Mutations in an antibody Fv directed at a Kyrpidia XRE family regulator

A helical lysine, with an arginine one turn away and a glutamate a turn beyond that, marks the site on this target, an XRE family transcriptional regulator from Kyrpidia (possibly a single domain of it). All structures and all effects on binding described here come from computational prediction, and none is measured.

Target sequence: MTGLTRLEILRRARGWTQTDVSRMIGVSGGLISHIERRVRSSYPKLRRALSELYGVPEESLFDDLGMARLIDAEALRRLAG

Starting Fv: VH: EVQLQESGPSLVKPSQTLSLTCSVTGDSVTKQVWNWIRKFPGNKLEYMGYILPLGSTGYNPSLESRISITRDTSKNQYYLQLNSVTTEDTATYFCARENLEYGIDYWGQGTTLTVSS VL: QAVVTQESALTTSPGETVTLTCRSSTGAVTTSNGPNWVQEKPDHLFTGLIGGTSNRVPGVPARFSGSLIGDKAALTITGAQTEDEAIYFCALDYSGPWVFGGGTKLTVL

In silico complex, binder last:
């Protein structure tokens, strides 16, 4: 529950695996996993590529430090209710 | 094996448009980042710009008014167009692949362009 | 515009460990700059070594490693070999466009 990122939600909503995303942009599935789990930050071209892949603005997916944003905790608590 | 090969003219006159082709084998121009980089006399590298997997481009601000990068996915090629060249554009031009995980990895052999009045 | 600074030349010997550095004029180098290291050998033979700070390009020898040391990106060659004599460029990503350093000429003698 804690640590669920907007990236993971968008990916799952599309029915994609991490491997599917990795194939679309030519990276390892491990990189996708690390970015989604906030193990590492992203750099500008990776953020732009993922923004285009999901069709949402970069700032909706990543914070100012390039770390994947978590789902809004208030919204998540309401859904869990 | 991924291979990149530049092709285009070796001599262009000032004020003309430079057009270069990068032919890619062993990978798809729709799956990686594809770059243009040039090396000036004196061994200075300048990054020119890129095209992303879905086709969006980004350019060095110093070139933004003159540069265009496009691709043809059916031919697995991508292209550089540089308008209004001057003698300062004399350089060796490289196409290069960029993997979003481990950076710029495969380079072409380079093609030397001279801009001469 | 950002300036990326590297040592102009370094000399080492076979078997020695040597570290090349890459500094940004805008401040500390971070993983967000995606430090990238490339090797140039004679006749414009460019080969990528490391990107994303420390991720080795497949097929690159394990003696090449990348890291952040203090405010700089670093390329370390552990056990340099004579064939490592080359020019090494670093590049830092500033919101999409790479900026290359001036290159370090490594001599192995």
């Amino acid at each position: 529950m804690t640590g669920l990122t907007r990236l993971e939600i968008l990916r799952r909503a599309r029915g994609w695996t991490q491997t599917d995303v990795s194939r679309m942009i030519g990276v390892s599935g491990g990189l996708i996993s690390h970015i989604e789990r906030r193990v590492r930050s992203s750099y500008p071209k990776l953020r732009r590529a993922l923004s285009e892949l999901y069709g949402v603005p970069e700032e909706s997916l990543f914070d100012d430090l390039g770390m994947a944003r978590l789902i809004d905790a208030e919204a998540l608590r309401r859904l869990a209710g | 094996e991924v291979q990149l090969q530049e092709s285009g003219p070796s001599l262009v006159k000032p004020s003309q448009t430079l057009s270069l082709t990068c032919s890619v084998t062993g990978d798809s121009v729709t799956k990686q980042v594809w770059n243009w980089i040039r090396k000036f006399p004196g061994n200075k590298l300048e990054y020119m710009g890129y095209i992303l997997p879905l086709g969006s481009t980004g350019y060095n601000p110093s070139l933004e008014s003159r540069i265009s990068i496009t691709r043809d996915t059916s031919k697995n090629q991508y292209y550089l167009q540089l308008n209004s060249v001057t003698t300062e554009d004399t350089a060796t031009y490289f196409c290069a692949r960029e993997n979003l995980e481990y950076g710029i990895d495969y380079w072409g052999q380079g093609t030397t362009l001279t801009v001469s009045s | 515009q950002a300036v990326v600074t590297q040592e102009s030349a370094l000399t080492t010997s076979p078997g020695e460990t040597v570290t090349l550095t890459c500094r940004s004029s805008t401040g500390a180098v971070t993983t967000s700059n995606g430090p990238n290291w490339v090797q140039e050998k004679p006749d414009h033979l460019f080969t990528g070594l490391i990107g994303g700070t420390s991720n080795r390009v497949p097929g690159v020898p394990a003696r090449f490693s990348g890291s952040l040391i203090g405010d700089k990106a670093a390329l370390t060659i552990t056990g340099a070999q004579t064939e490592d004599e080359a020019i090494y460029f670093c590049a830092l990503d500033y919101s999409g466009p790479w900026v290359f350093g001036g290159g370090t000429k490594l001599t192995v003698l």

Binder residues are labeled HC (heavy chain) or LC (light chain) and numbered sequentially along each chain rather than by an antibody scheme. Unlabeled residues belong to the target. Each round is compared with the parent sequence, the best design up to that point.

In the starting model, the lysine, K45, forms salt bridges with HC E98 and LC D93 and lies against HC V33, HC Y50 and HC L100. CDR-H2 follows the helix past R48 and E52, while CDR-H3 meets the loop from G26 to S28.

Round 1 combines HC L52V, HC L54F, HC E101G and LC S32W, which are predicted to destabilize the complex severely. No reliable pose emerges. In the parent sequence, HC L52 and HC L54 rest on R48 and E52, and HC E101 hydrogen bonds to S28. Glycine cannot supply that side chain, although any of the mutations could be responsible.

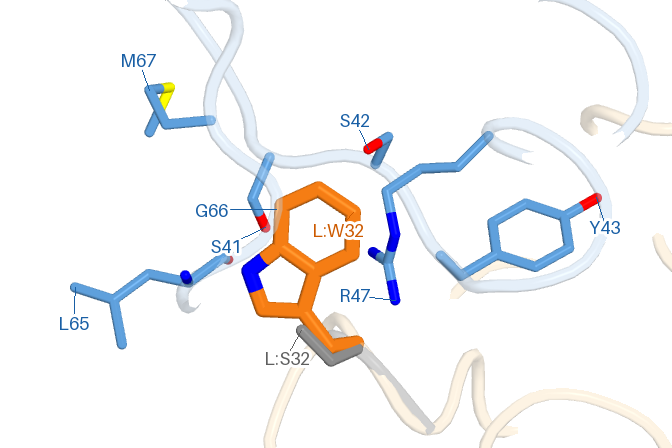
LC S32W laid onto the earlier pose near S41, Y43 and L65, with the old side chain gray, the new one orange and target residues blue. These views use one predicted model apiece and draw its polar contacts as dashes; the discussion ignores those that don't recur across predictions.

In round 2, HC T30N, HC V33L and HC N99R come out far behind in the prediction, again without a dependable pose. HC T30 only grazes M24, but HC V33 lies against K45 and HC N99 bonds to the G26 backbone. Larger side chains may crowd these sites.

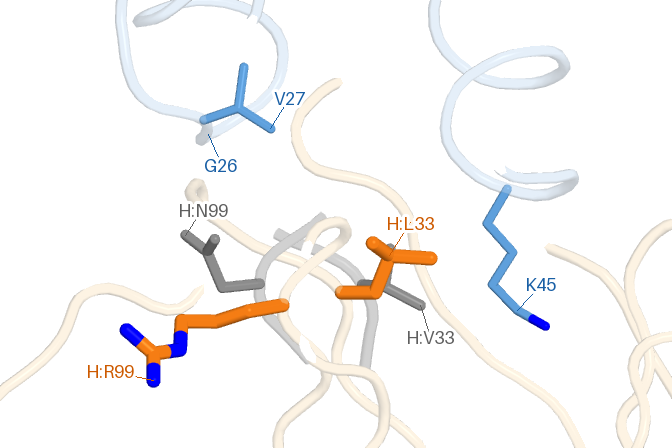
HC N99R and HC V33L with G26, V27 and K45.

Round 3 introduces HC P53Q, HC T57Q and LC G96A, and the set is computed to be favorable. HC Q53 keeps the proline's contact with I25 and adds a hydrogen bond to its backbone, which proline cannot donate. HC Q57 loses a backbone bond to R48, and LC A96 trades one to K45 for packing against R48. Framework residue HC Y47 also gains a bond to K45. All three mutations enter the parent sequence.

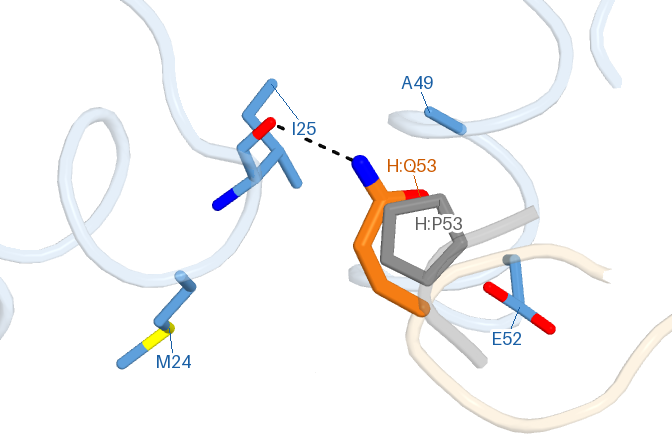
HC P53Q with M24, I25, A49 and E52.

HC S56G, LC G52I and LC W98D, in round 4, are predicted to stabilize the complex. In CDR-L3, an aspartate replaces a tryptophan that hardly reached K45 and forms a salt bridge with it. In CDR-L2, LC I52 newly contacts Y43. HC G56 gives up the serine's side-chain bond to E52 but retains the backbone bond, and HC L52 extends to A49. Charge pairing and added nonpolar contact plausibly explain the gain, and all three are carried forward.

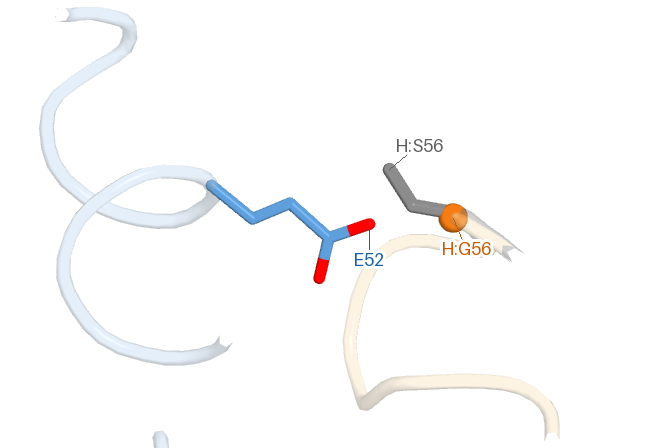
HC S56G with E52.

Round 5 tests HC L52F, HC G55E, LC S95M and LC D98Q, which are computed to be strongly unfavorable. HC F52 loses R48, and the backbone bonds from HC residues 54 to 56 to E52 disappear, suggesting a displaced CDR-H2. LC Q98 reduces the K45 salt bridge to a neutral hydrogen bond, while LC M95 preserves contact with P44.

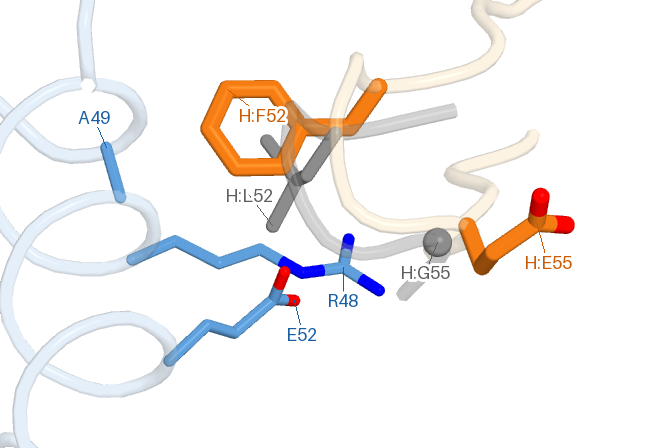
HC L52F and HC G55E with R48, A49 and E52.

With HC K31S, HC Q57T and LC A96G, round 6 comes out about level in the prediction. HC residue 31 remains peripheral, LC G96 only brushes the target, and HC residue 57 bonds to R48 through its backbone with either side chain. The parent sequence is retained.

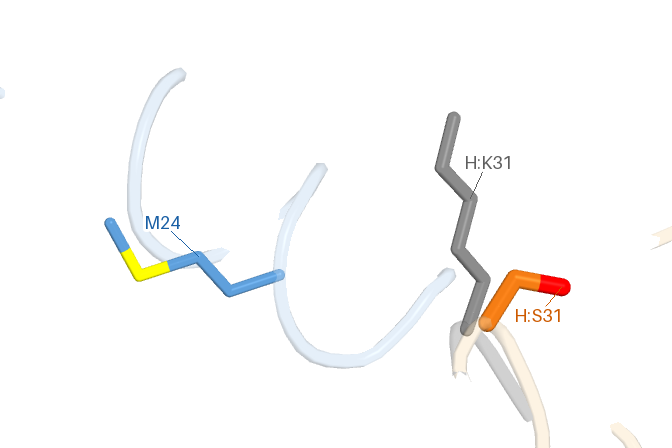
HC K31S with M24.

In round 7, HC Y50I, HC L52I and HC L100S are predicted to destabilize the complex greatly. The pose becomes uncertain. Isoleucine lacks the hydroxyl that HC Y50 offers R48, and serine is probably too small and polar to replace HC L100 against K45 and L46. The branching of HC I52 may also fit the helix poorly.

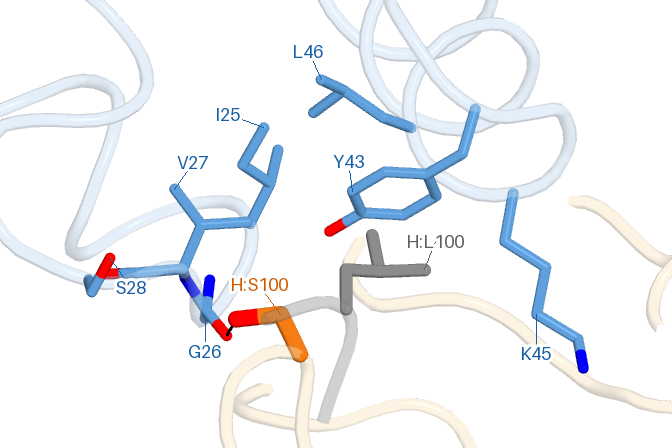
HC L100S with I25, V27, Y43, K45 and L46.

Round 8, comprising HC G55Q, HC G58E and LC D93S, falls far behind in the prediction. HC Q55 keeps its backbone bond to E52, and HC E58 gains a salt bridge with R48. However, LC S93 gives up the aspartate's packing against Y43 and P44 and its bond to the K45 backbone, and HC Q57 loses R48. These losses may outweigh the new charge pair.

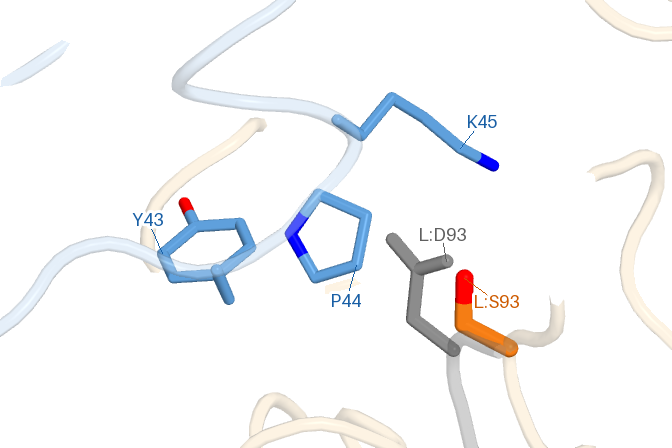
LC D93S with Y43, P44 and K45.

HC Y50W, HC G56W and LC G34I are computed to be highly unfavorable in round 9. No trustworthy pose is available. Each adds bulk close to the target, beside K45 and R48, E52, and Y43 respectively, so crowding is a reasonable guess.

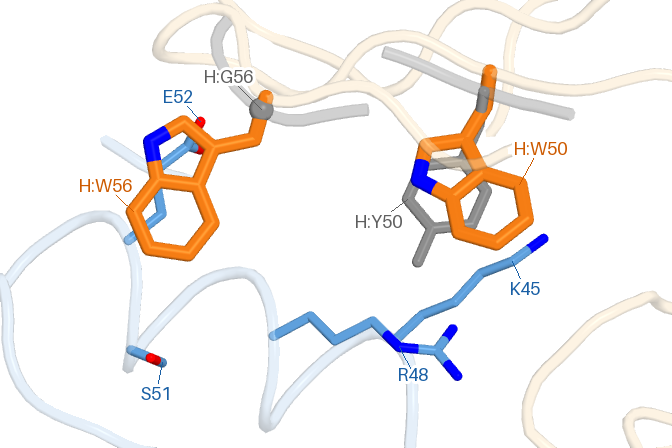
HC G56W and HC Y50W with K45, R48, S51 and E52.

Round 10 makes HC K31V, HC Y50E and HC N99I, and the predicted result is a large destabilization. HC E50 forms salt bridges with both K45 and R48, but the aromatic ring against K45 is gone. HC I99 cannot hydrogen bond to G26 as asparagine does, and HC V31 loses touch with the target. Complementary charge apparently does not make up for these losses.

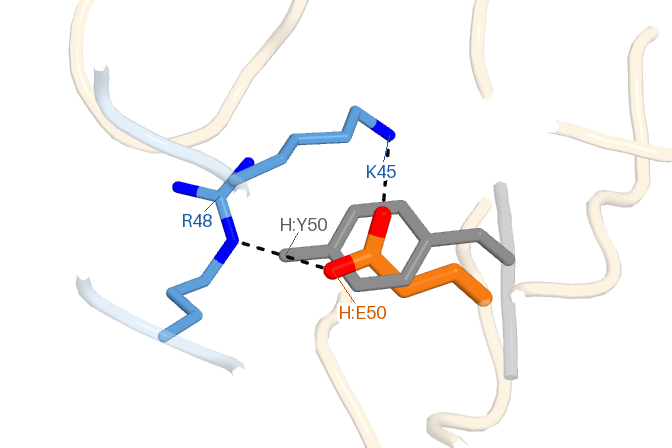
HC Y50E with K45 and R48.

In round 11, HC L52F, HC Q53I, HC L54N and LC S32V come out far behind in the prediction. Although HC F52 touches more of the helix, HC I53 loses the bond to I25, HC N54 exchanges packing against E52 and L53 for a side-chain bond to E52, and LC V32 loses the bond to S41. As in round 5, phenylalanine accompanies the loss of CDR-H2 backbone bonds to E52, hinting that it is too bulky.

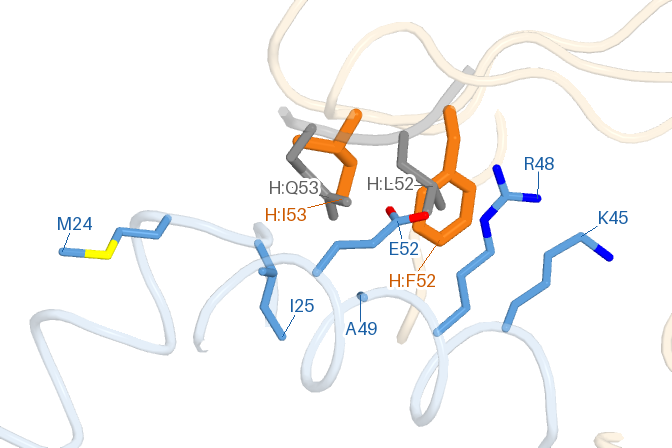
HC L52F and HC Q53I with I25, K45, R48, A49 and E52.

Round 12 brings HC G56E, LC T31Q, LC S32T and LC G34E, a combination computed to be very unfavorable. HC E56 sits near E52, where the like charges probably repel. LC E34 gains contacts with Y43 and the K45 backbone, but LC D93 loses those same contacts. LC T32 no longer bonds to S41, and LC Q31 merely grazes R40.

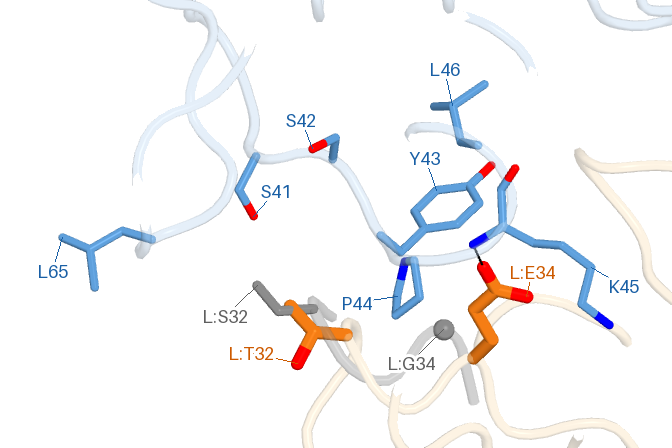
LC S32T and LC G34E with S41, Y43, P44 and K45.

HC Q53R, HC G55H and HC G58W, in round 13, are predicted to destabilize the complex markedly. HC R53 shifts from I25 to M24, while HC H55 keeps the backbone bond to E52. HC W58 lies against R48, but HC Q57 loses its bond there and HC L52 leaves A49. The larger residues may disturb the seating of CDR-H2.

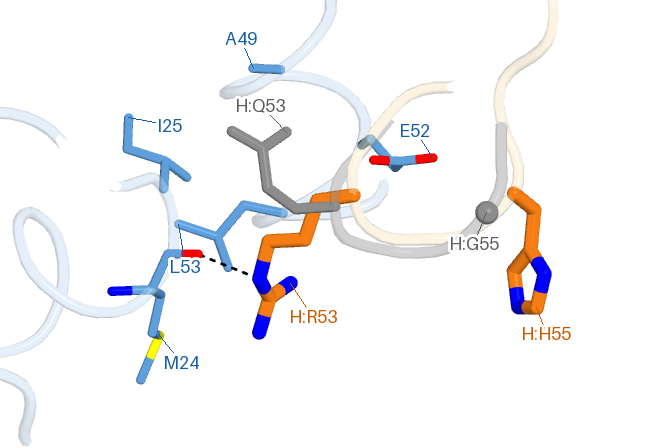
HC Q53R and HC G55H with M24, I25, A49 and E52.

Round 14, with HC Q53S, HC G56S and LC D98N, trails by a wide margin in the prediction. HC S56 regains its side-chain bond to E52, but the short HC S53 no longer reaches I25. LC N98 resembles aspartate in shape yet scarcely contacts K45, consistent with a need for negative charge here.

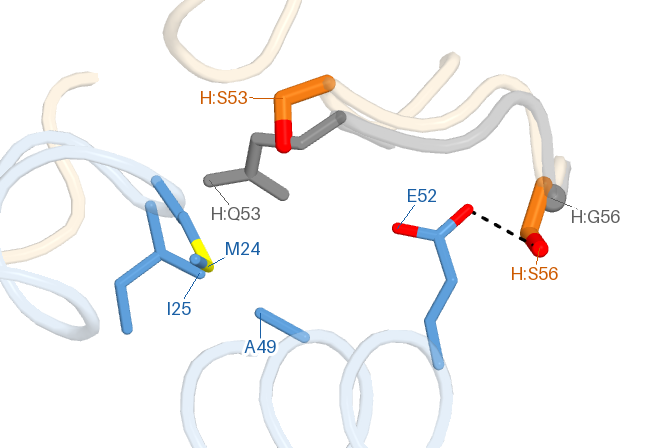
HC Q53S and HC G56S with M24, I25, A49 and E52.

In round 15, HC K31S, LC T31E, LC I52M and LC A96G are computed to be favorable. LC E31, in CDR-L1, forms a salt bridge with R40. The longer, flexible LC M52 extends the isoleucine's contact with Y43 to L31 and R40, and its backbone bonds to R40. HC Q32 also engages G26, although the bonds from HC G55 to E52 and LC S32 to S41 are lost. HC K31S and LC A96G were part of the neutral round 6, so the other two probably supply the gain. All four join the parent sequence.

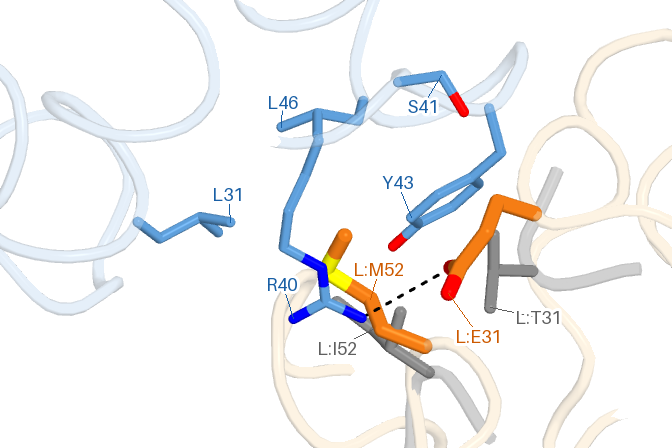
LC I52M and LC T31E with L31, R40, S41 and Y43.

Round 16 applies HC S31K, HC L52Y and HC L100N, which are predicted to be severely destabilizing. No credible pose remains. HC K31 was tolerated earlier, so suspicion falls on the bulky tyrosine against the helix and the polar asparagine where leucine met Y43, K45 and L46.

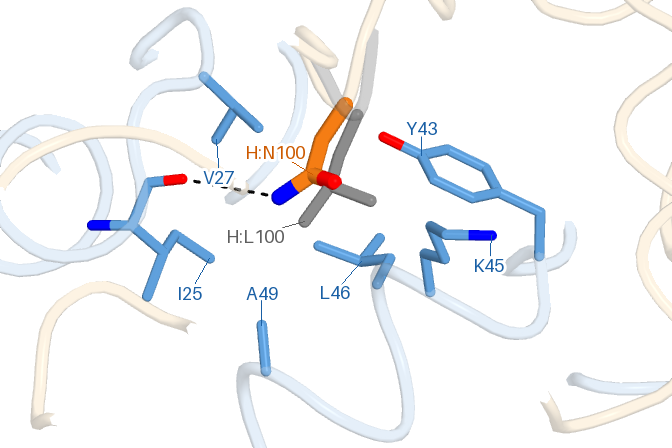
HC L100N with Y43, K45, L46 and A49.

In round 17, HC L52N, HC L100M and LC G34I come out far behind in the prediction. The pose is again unresolved. HC N52 makes a nonpolar contact polar, HC M100 alters the shape against L46, and LC I34 adds bulk beside Y43. Their separate effects are unknown.

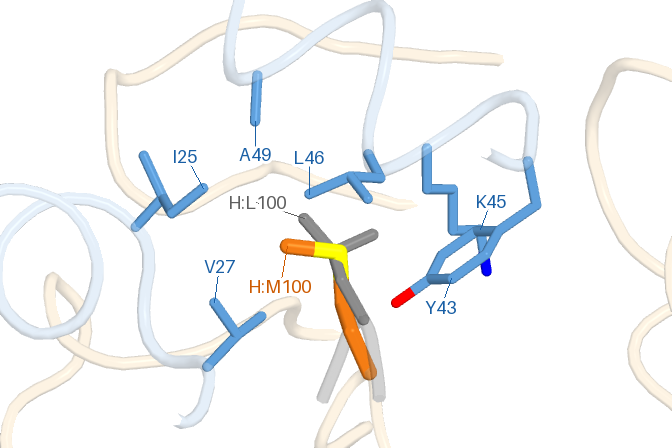
HC L100M with Y43, K45, L46 and A49.

The best design overall is that of round 15, which has a confidently modeled interface and comes out far ahead of the start in the prediction. It carries HC K31S, HC P53Q, HC S56G, HC T57Q, LC T31E, LC G52M and LC W98D.

Final Fv: VH: EVQLQESGPSLVKPSQTLSLTCSVTGDSVTSQVWNWIRKFPGNKLEYMGYILQLGGQGYNPSLESRISITRDTSKNQYYLQLNSVTTEDTATYFCARENLEYGIDYWGQGTTLTVSS VL: QAVVTQESALTTSPGETVTLTCRSSTGAVTESNGPNWVQEKPDHLFTGLIGMTSNRVPGVPARFSGSLIGDKAALTITGAQTEDEAIYFCALDYSGPDVFGGGTKLTVL

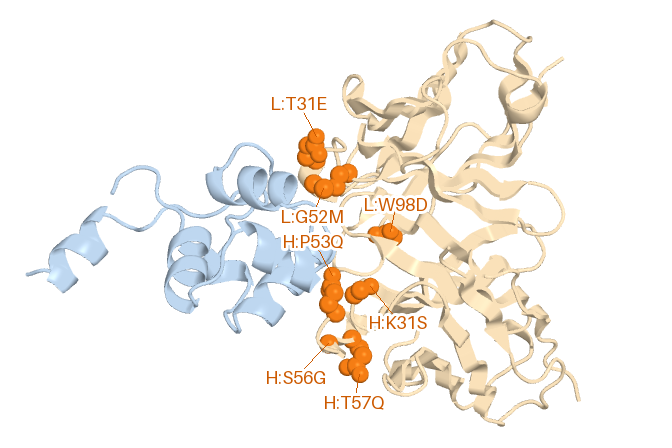
The final complex, with the target pale blue, the binder pale orange and side chains that differ from the start as orange spheres.

The predictions favor a binder that surrounds K45 with acidic residues (HC E98, LC D93, LC D98) and tyrosines (HC Y47, HC Y50), and meets R40 with LC E31. They favor leucines at HC 52, HC 54 and HC 100 for nonpolar packing, and a flexible methionine at LC 52 against L31 and Y43. The stretch from I25 to S28 suits hydrogen-bonding side chains, namely HC Q32, HC Q53, HC N99 and HC E101, while E52 is met by the CDR-H2 backbone, with glycine at HC 56. Since mutations are always grouped, these preferences are inferred. The predictions argue against bulky residues in CDR-H2 or at LC 34, an acidic residue at HC 56, neutralizing LC D93 or LC D98, and replacing HC Y50, HC L52 or HC L100.